# Reading a minibinder's interface with a DUF866 domain protein

The binder covers a patch of strands and loops on a DUF866 domain protein from saccharomyceta, where two tyrosines lie among aspartates and glutamates. The surface thus offers both aromatic rings and negative charge to this 64-residue, two-helix minibinder. All structures and binding effects described here come from calculation, not experiment.

Target sequence: MFALMLKAELQGVTNLRPDDSEENPFWYTFKVQCTSCRETHANTVGVSRFENNEISGSRGEANFVWKCKNCKRESSATIKAAPISYEQAEPAKAQKLLEFDCRGLEFTEFVPEGEWLADAIDTKTKFSAIELTDGEWYDYDDKAGEEVSIKDLVWEIKRS

Starting binder: QRRRRADEERRQRARQAKLLALLGRLAVRIRARRGGRVSRSLRRFQERVLERYQENMREMRQQQ

Co-folded model of the target and the binder:
């Protein structure tokens, strides 16, 4: 079992999470390494928690089924639950966002592509279509009359 | 009725002043990064604030 951890500096916002629903699936972008031959692949892969893919030679399914281009071994990954929101904290602390099982592969890096959601701390303002690939995001909470931000994002994949 | 209109105009002017102040602070932040890269996020934020400022200005002019 592995977890995707996030640590980030949130100002004026909380409840940071991917925009991930059955109607609009979020695709979690990872760099991948085969655990059999240890080949690290240049291209990233996308994993959706709503995909069901057959595992060869099995009656089981996984969200992601992958064949190493180097050694040809088939591997799989499954996201275990809906993502957990990241809550503003002072000081900022690492929090679990996603849990997943990997068999035959390892995710070595997470790339925060896709659209994210957050809520204002002190008002009812909601922020959508948030992009985090630059490692920072800024907006204005018109109800509070104040700038809000997400900065200093650190992503880590840990065994849990 | 007159009090409500005057209050509304005061809130609009306060909002406009806050947006202008923010634009000034953003200009300083962006200038400070001249030797490095200005992130797309910071540029988009500047653009959004400017758009909001211009919208509020148009609304204030239409009420005169």
């Amino acid at each position: 079992m592995f977890a995707l951890m996030l640590k980030a500096e949130l100002q004026g916002v909380t409840n940071l999470r991917p925009d991930d629903s059955e109607e609009n699936p979020f695709w979690y972008t990872f760099k991948v390494q085969c655990t059999s031959c240890r080949e690290t692949h240049a291209n990233t892969v996308g994993v959706s928690r709503f995909e069901n893919n057959e595992i060869s030679g099995s009656r089981g399914e996984a969200n992601f089924v992958w064949k190493c281009k180097n050694c040809k071994r088939e591997s799989s990954a499954t996201i275990k639950a809906a993502p957990i929101s990241y809550e503003q904290a002072e000081p900022a602390k690492a929090q679990k966002l996603l849990e997943f099982d990997c068999r035959g592969l390892e995710f070595t890096e997470f790339v925060p592509e896709g659209e994210w959601l957050a809520d204002a701390i002190d008002t009812k303002t909601k922020f959508s279509a948030i992009e985090l690939t630059d490692g920072e995001w800024y907006d204005y909470d018109d109800k509070a009359g104040e700038e809000v931000s997400i900065k200093d994002l650190v992503w880590e994949i840990k065994r849990s | 009725q007159r009090r409500r209109r005057a209050d509304e105009e005061r809130r609009q002017r306060a909002r406009q002043a806050k947006l202008l102040a923010l634009l000034g602070r953003l200009a300083v932040r962006i200038r400070a990064r001249r030797g490095g890269r200005v992130s797309r996020s910071l540029r988009r934020f500047q653009e959004r604030v400017l758009e909001r400022y211009q919208e509020n200005m148009r609304e204030m002019r239409q009420q005169q």

At the outset, the binder's Leu19, Leu22, Leu42 and Phe45 cover the target's Tyr138 and Tyr140, while arginines pair with the surrounding acids. Residues numbered above 64 always belong to the target. Each variant is compared with the parent, the best design up to that point.

## 1. Arg2 to Pro

Arg2 to Pro is predicted to be tolerated. Neither residue makes steady contact with the target, and proline is generally easy to accommodate at the start of a helix. The parent stays.

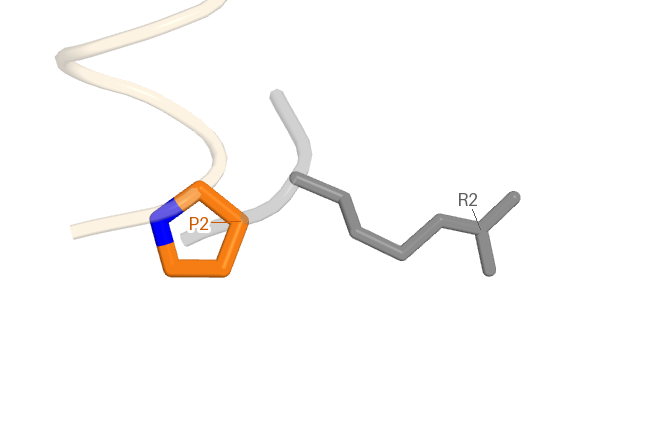
Arg2 to Pro, with the old side chain gray and the new one orange; target residues, blue in these close-ups, are too distant to appear. In every panel, a dashed line is a polar contact in that particular model; only those that persist from model to model count as bonds in the text.

## 2. Arg52 to Met

Arg52 to Met gives a predicted gain. This helix 2 position trades its salt bridge to the target's Asp142 for packing against Tyr140 and Asp142, and the binder's Arg15 now rests against that aspartate too. A nonpolar side chain probably helps by covering more of the tyrosine ring. This variant becomes the parent.

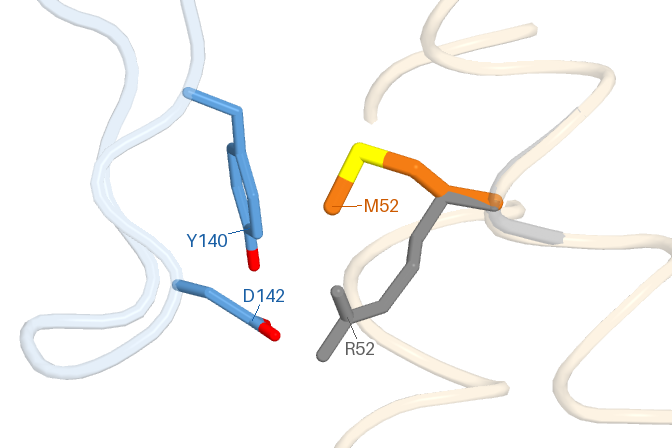
Arg52 to Met beside the target's Tyr140 and Asp142.

## 3. Arg15 to Ser and Phe45 to Met

Together, Arg15 to Ser and Phe45 to Met are predicted to diminish binding. Ser15 gives up the arginine's salt bridge and packing with Asp142. Met45 keeps the phenylalanine's neighbors, Tyr138, Asp139, Tyr140 and Glu147, but may fit them less snugly than a flat ring. Either mutation could be responsible, and neither is kept.

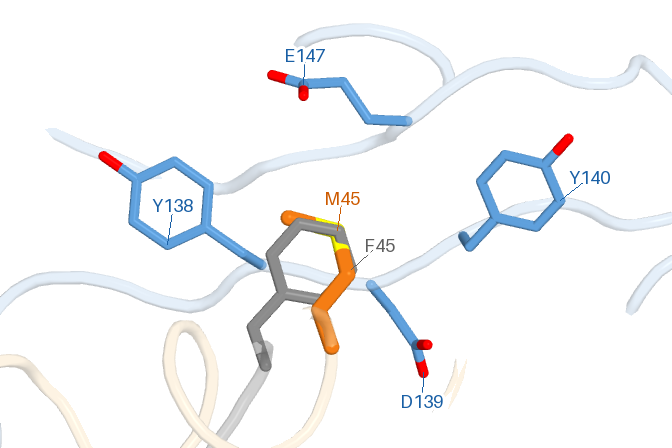
Phe45 to Met among the target's Tyr138, Asp139, Tyr140 and Glu147.

## 4. Arg33 to Met and Leu42 to Ile

Combining Arg33 to Met with Leu42 to Ile brings a large predicted loss. The binder adopts a different pose: position 42 leaves Tyr138 for Tyr140, and position 33 loses its light contact with Glu136 and Tyr138. The lost charge or isoleucine's branching near the backbone could each unsettle the fit. Both are dropped.

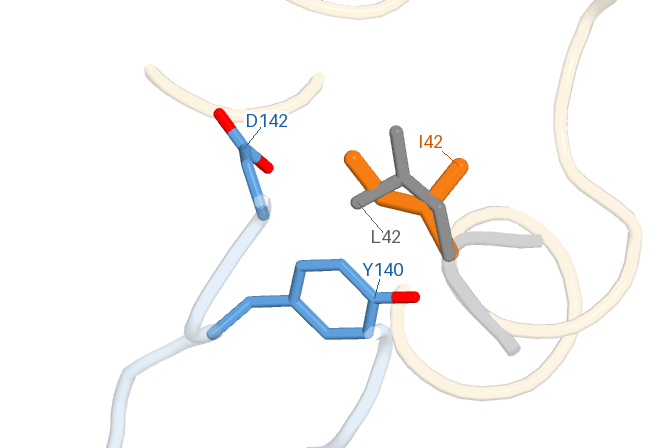
Leu42 to Ile with the target's Tyr140 and Asp142, the old binder superposed on the new pose.

## 5. Arg25 to Asp and Ser41 to Ala

The calculation favors Arg25 to Asp paired with Ser41 to Ala. Ser41 hydrogen-bonded to Asp134 and the Glu136 backbone, whereas alanine simply nestles against Glu136 and Tyr138. The binder's Arg40 gains packing with Asp134. Asp25, replacing an arginine with no steady contact, sits near the like charge of Glu147, so the contacts do not readily explain the gain. Both mutations go forward.

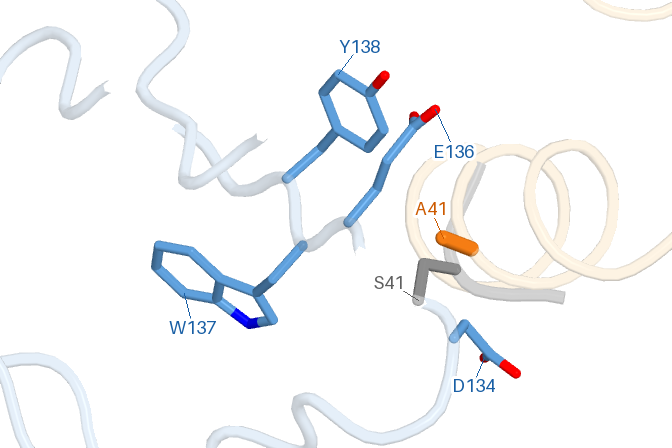
Ser41 to Ala with the target's Asp134, Glu136, Trp137 and Tyr138.

## 6. Arg34 to Gly and Val38 to Met

Arg34 to Gly with Val38 to Met is predicted to boost binding. Neither original residue holds the target, and of the new ones only Met38 grazes it, at Glu136. Nearby, however, the binder's Arg33 gains a hydrogen bond to Tyr138, and Arg37 engages Asp134 and the Thr133 backbone. Glycine in the loop between the helices may let this region settle, though its share cannot be separated from methionine's. This is the new parent.

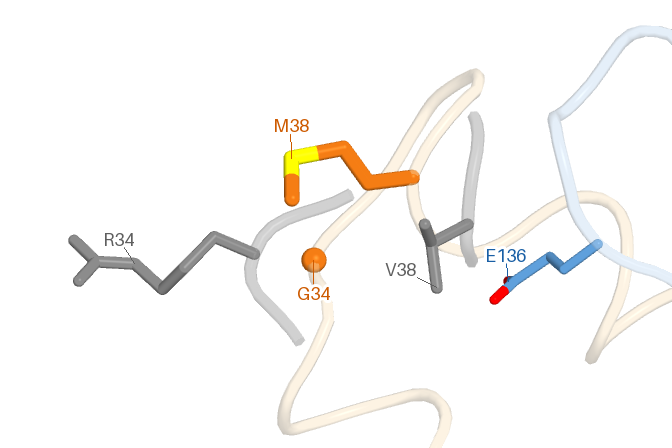
Val38 to Met and Arg34 to Gly, with the target's Glu136.

## 7. Arg37 to Gly and Leu42 to Gln

Arg37 to Gly plus Leu42 to Gln is predicted to be severely damaging. Gly37 lacks the links to Thr133 and Asp134, and polar Gln42 only brushes Glu136 and Tyr138, where leucine lay against the ring. The binder's Arg33 also lets go of Glu136 and Tyr138, and Phe45 of Tyr140, suggesting a broadly loosened interface. The parent stands.

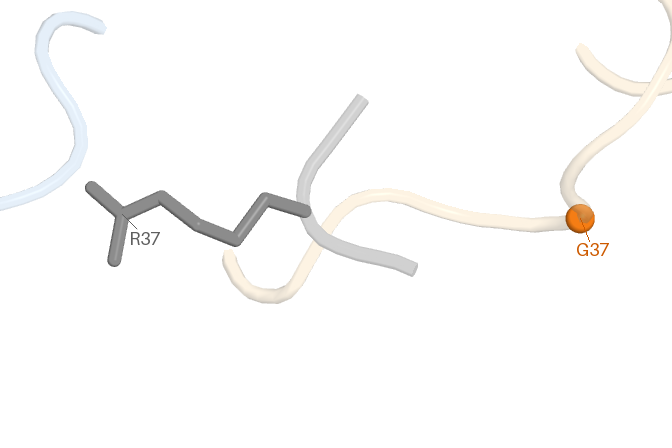
Arg37 to Gly, the old binder superposed on the new pose, with no target residue near enough to show.

## 8. Met52 to Leu

Met52 to Leu leaves predicted binding about the same. Leucine gives up Asp142 but still covers Tyr140, consistent with nonpolar contact to the ring being what counts here. Methionine stays.

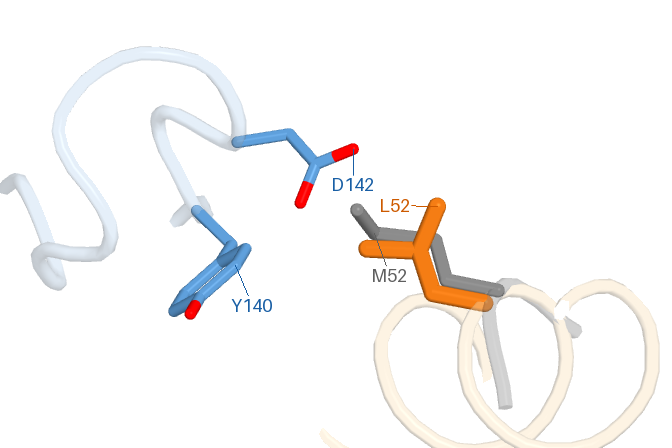
Met52 to Leu next to the target's Tyr140 and Asp142.

## 9. Arg29 to Val

Arg29 to Val, on its own, causes a large predicted loss. The parent's arginine reaches from helix 1 to form a salt bridge with Glu147, and with short, uncharged valine the binder cannot be placed reliably. That ion pair looks like an anchor, and arginine is retained.

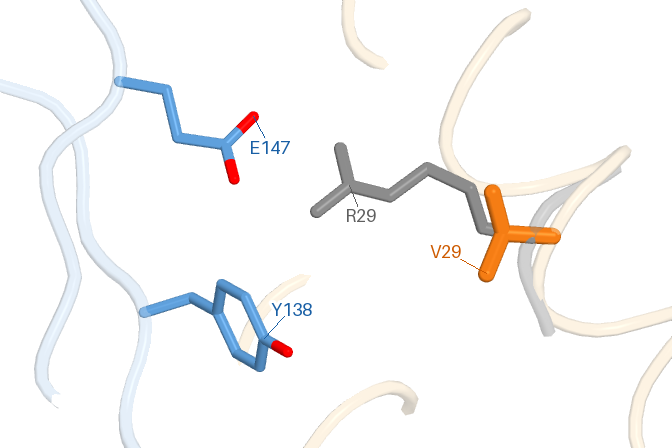
Arg29 to Val, overlaid on the parent's pose, with the target's Tyr138 and Glu147.

## 10. Arg10 to Ala and Arg37 to Gly

Arg10 to Ala and Arg37 to Gly are predicted to be tolerated together. Position 10 is out of contact either way, and losing Arg37's links to Thr133 and Asp134 has little apparent cost. This points to Leu42 to Gln as the likelier problem in variant 7. The parent is unchanged.

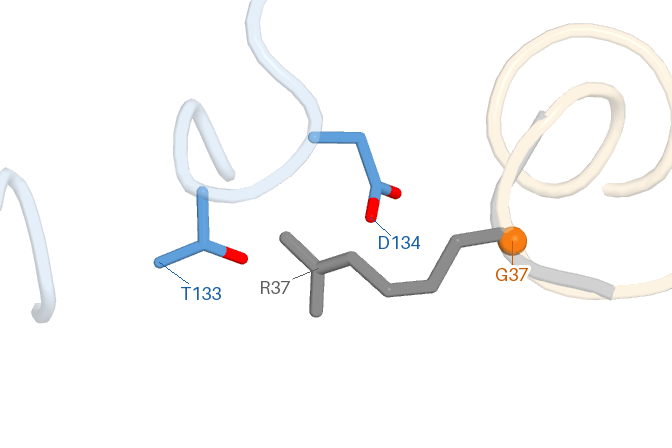
Arg37 to Gly by the target's Thr133 and Asp134.

## 11. Arg29 to Tyr

The calculation strongly disfavors Arg29 to Tyr. Once more the Glu147 salt bridge is removed and no dependable pose emerges. Bulk and a hydroxyl group seem no substitute for a long, positive side chain, so Arg29 stays.

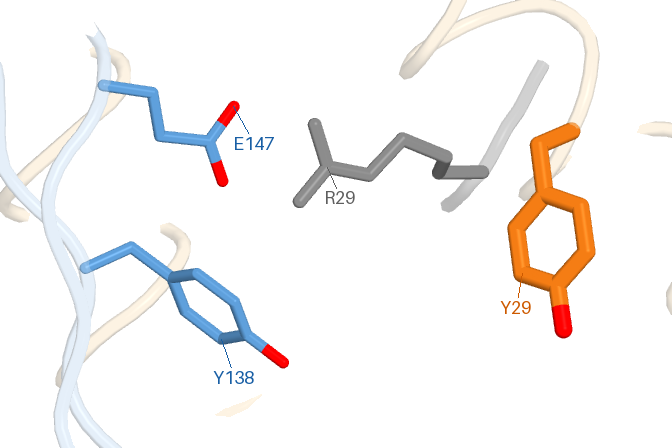
Arg29 to Tyr, overlaid on the parent's pose, with the target's Tyr138 and Glu147.

## 12. Leu19 to Val and Arg48 to Ile

A large predicted loss follows from Leu19 to Val with Arg48 to Ile. In the parent, Leu19 leans on Tyr140, and Arg48 lies along Asp139 and pairs with its charge. Valine has less reach and isoleucine no charge, but the variant's placement is too uncertain to say which matters. Neither is adopted.

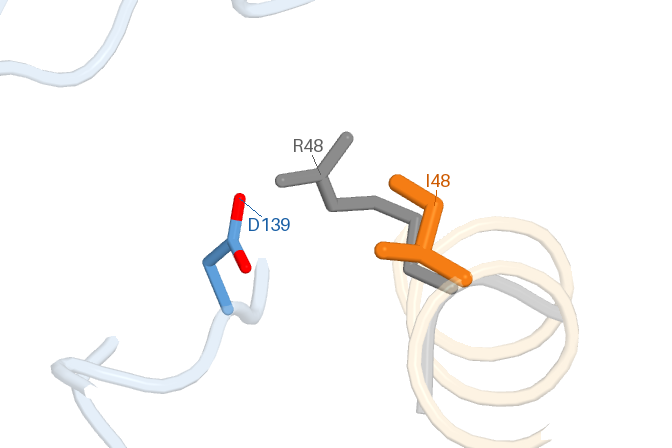
Arg48 to Ile, overlaid on the parent's pose, with the target's Asp139.

## 13. Arg37 to Lys and Ala41 to Ser

Arg37 to Lys and Ala41 to Ser are jointly neutral in the calculation. Lysine only skims Asp134, in place of arginine's salt bridge and hydrogen bond to Thr133. Serine sits against Glu136 and Tyr138 as alanine does, which cautions against crediting alanine alone for variant 5. The parent remains.

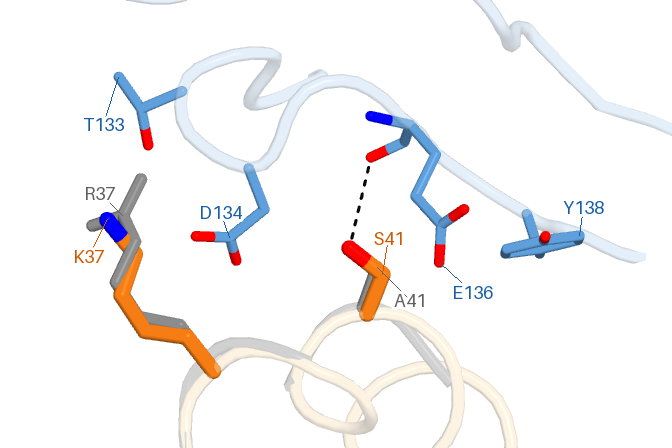
Ala41 to Ser and Arg37 to Lys with the target's Thr133, Asp134, Glu136 and Tyr138.

## 14. Met52 to Phe

Met52 to Phe is predicted to make little difference. The ring contacts Tyr140 and Asp142, as methionine does, so this site appears to accept nonpolar side chains of varied shape. Met52 is kept.

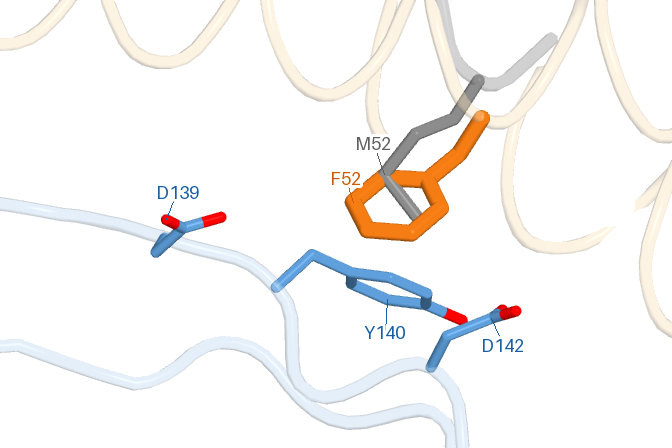
Met52 to Phe near the target's Asp139, Tyr140 and Asp142.

## 15. Phe45 to Leu and Arg48 to Ala

Phe45 to Leu with Arg48 to Ala is predicted to diminish binding sharply. The pair shrinks the side chain spanning Tyr138, Asp139, Tyr140 and Glu147 and removes the salt bridge to Asp139, leaving no trustworthy pose. Each position has now figured in another loss, though never alone. Both mutations are discarded.

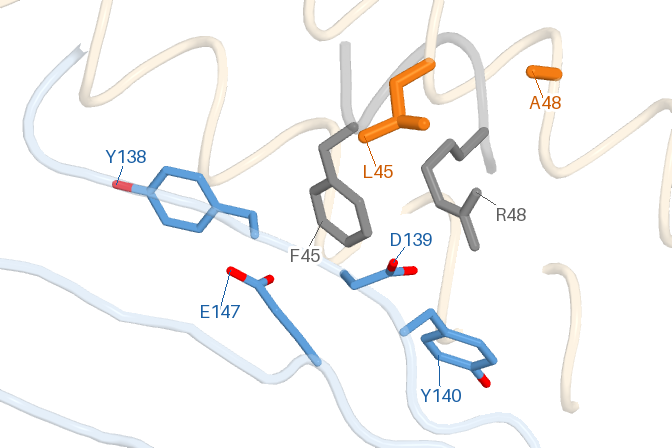
Phe45 to Leu and Arg48 to Ala, overlaid on the parent's pose, with the target's Tyr138, Asp139, Tyr140 and Glu147.

## 16. Leu19 to Ile and Arg29 to Asn

Leu19 to Ile alongside Arg29 to Asn is heavily disfavored by the calculation. Position 19 loses Tyr140, position 29 loses Glu147, and Arg37 also comes away from the target. Replacing Arg29 could account for this by itself, so isoleucine's effect is unclear. The parent is retained.

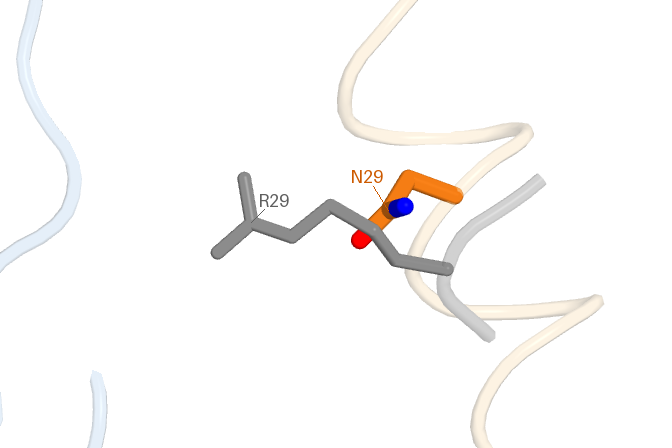
Arg29 to Asn, the old binder superposed on the new pose, with no target residue close enough to draw.

## 17. Arg29 to His and Arg33 to Glu

Arg29 to His and Arg33 to Glu produce a large predicted loss. The salt bridges to Glu147 and Glu136 vanish, as does the hydrogen bond to Tyr138. Histidine is shorter and mostly neutral, and glutamate would be expected to repel this acidic surface. Both arginines stay.

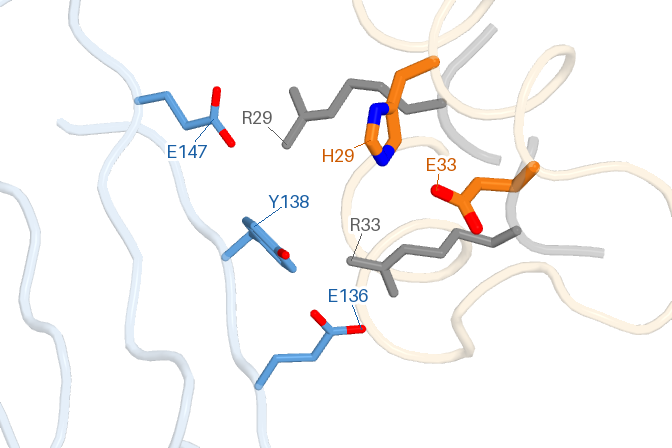
Arg33 to Glu and Arg29 to His with the target's Glu136, Tyr138 and Glu147.

## 18. Arg44 to Leu

Arg44 to Leu is predicted to be tolerated. Leucine makes no steady contact, but the binder's Arg40 takes over the salt bridge to Glu131, which may cushion the change. The mutation is not carried forward.

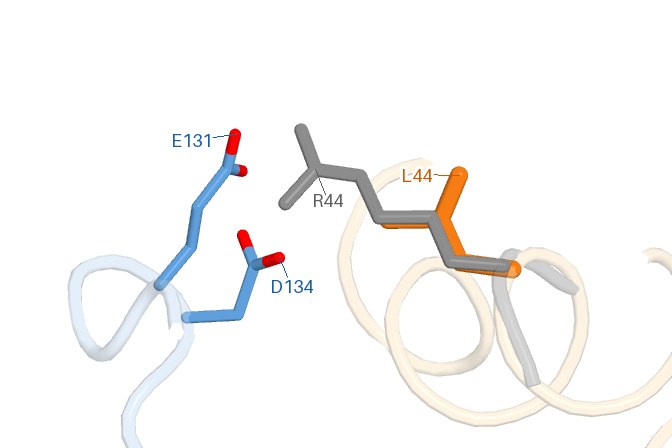
Arg44 to Leu with the target's Glu131 and Asp134.

## What this target wants

The best design is variant 6, which carries Arg25 to Asp, Arg34 to Gly, Val38 to Met, Ser41 to Ala and Arg52 to Met. It shows a large predicted gain over the start, and its interface is modelled with confidence.

Final binder: QRRRRADEERRQRARQAKLLALLGDLAVRIRARGGGRMSRALRRFQERVLEMYQENMREMRQQQ

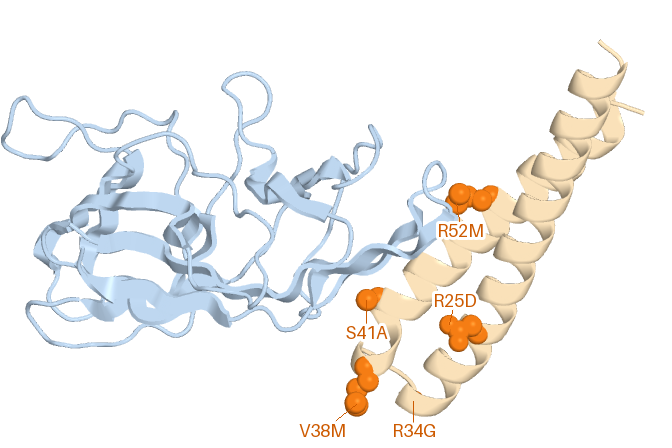
The final complex, with the target pale blue, the binder pale orange and side chains that differ from the start as orange spheres.

The predictions favor nonpolar cover for the target's tyrosines. The binder's Leu19, Leu22 and position 52 meet Tyr140, Leu42 meets Tyr138, and Phe45 spans both. Methionine, leucine and phenylalanine do about equally well at 52, with methionine preferred to arginine. Position 41 accepts a small alanine or serine.

Around this core, the predictions favor arginines facing the target's acids. The clearest case is Arg29 opposite Glu147, where every replacement tried accompanies a large predicted loss. Arg33 at Glu136, Arg48 at Asp139 and Arg15 at Asp142 also look worth keeping, as do Leu19, Leu42 and Phe45, although all of these were changed only in pairs. The salt bridges from positions 37 and 44 appear dispensable when removed separately.

The changes to avoid, by these calculations, are replacing Arg29, stripping the other arginines next to the core, and making the side chains over the tyrosines smaller or more polar.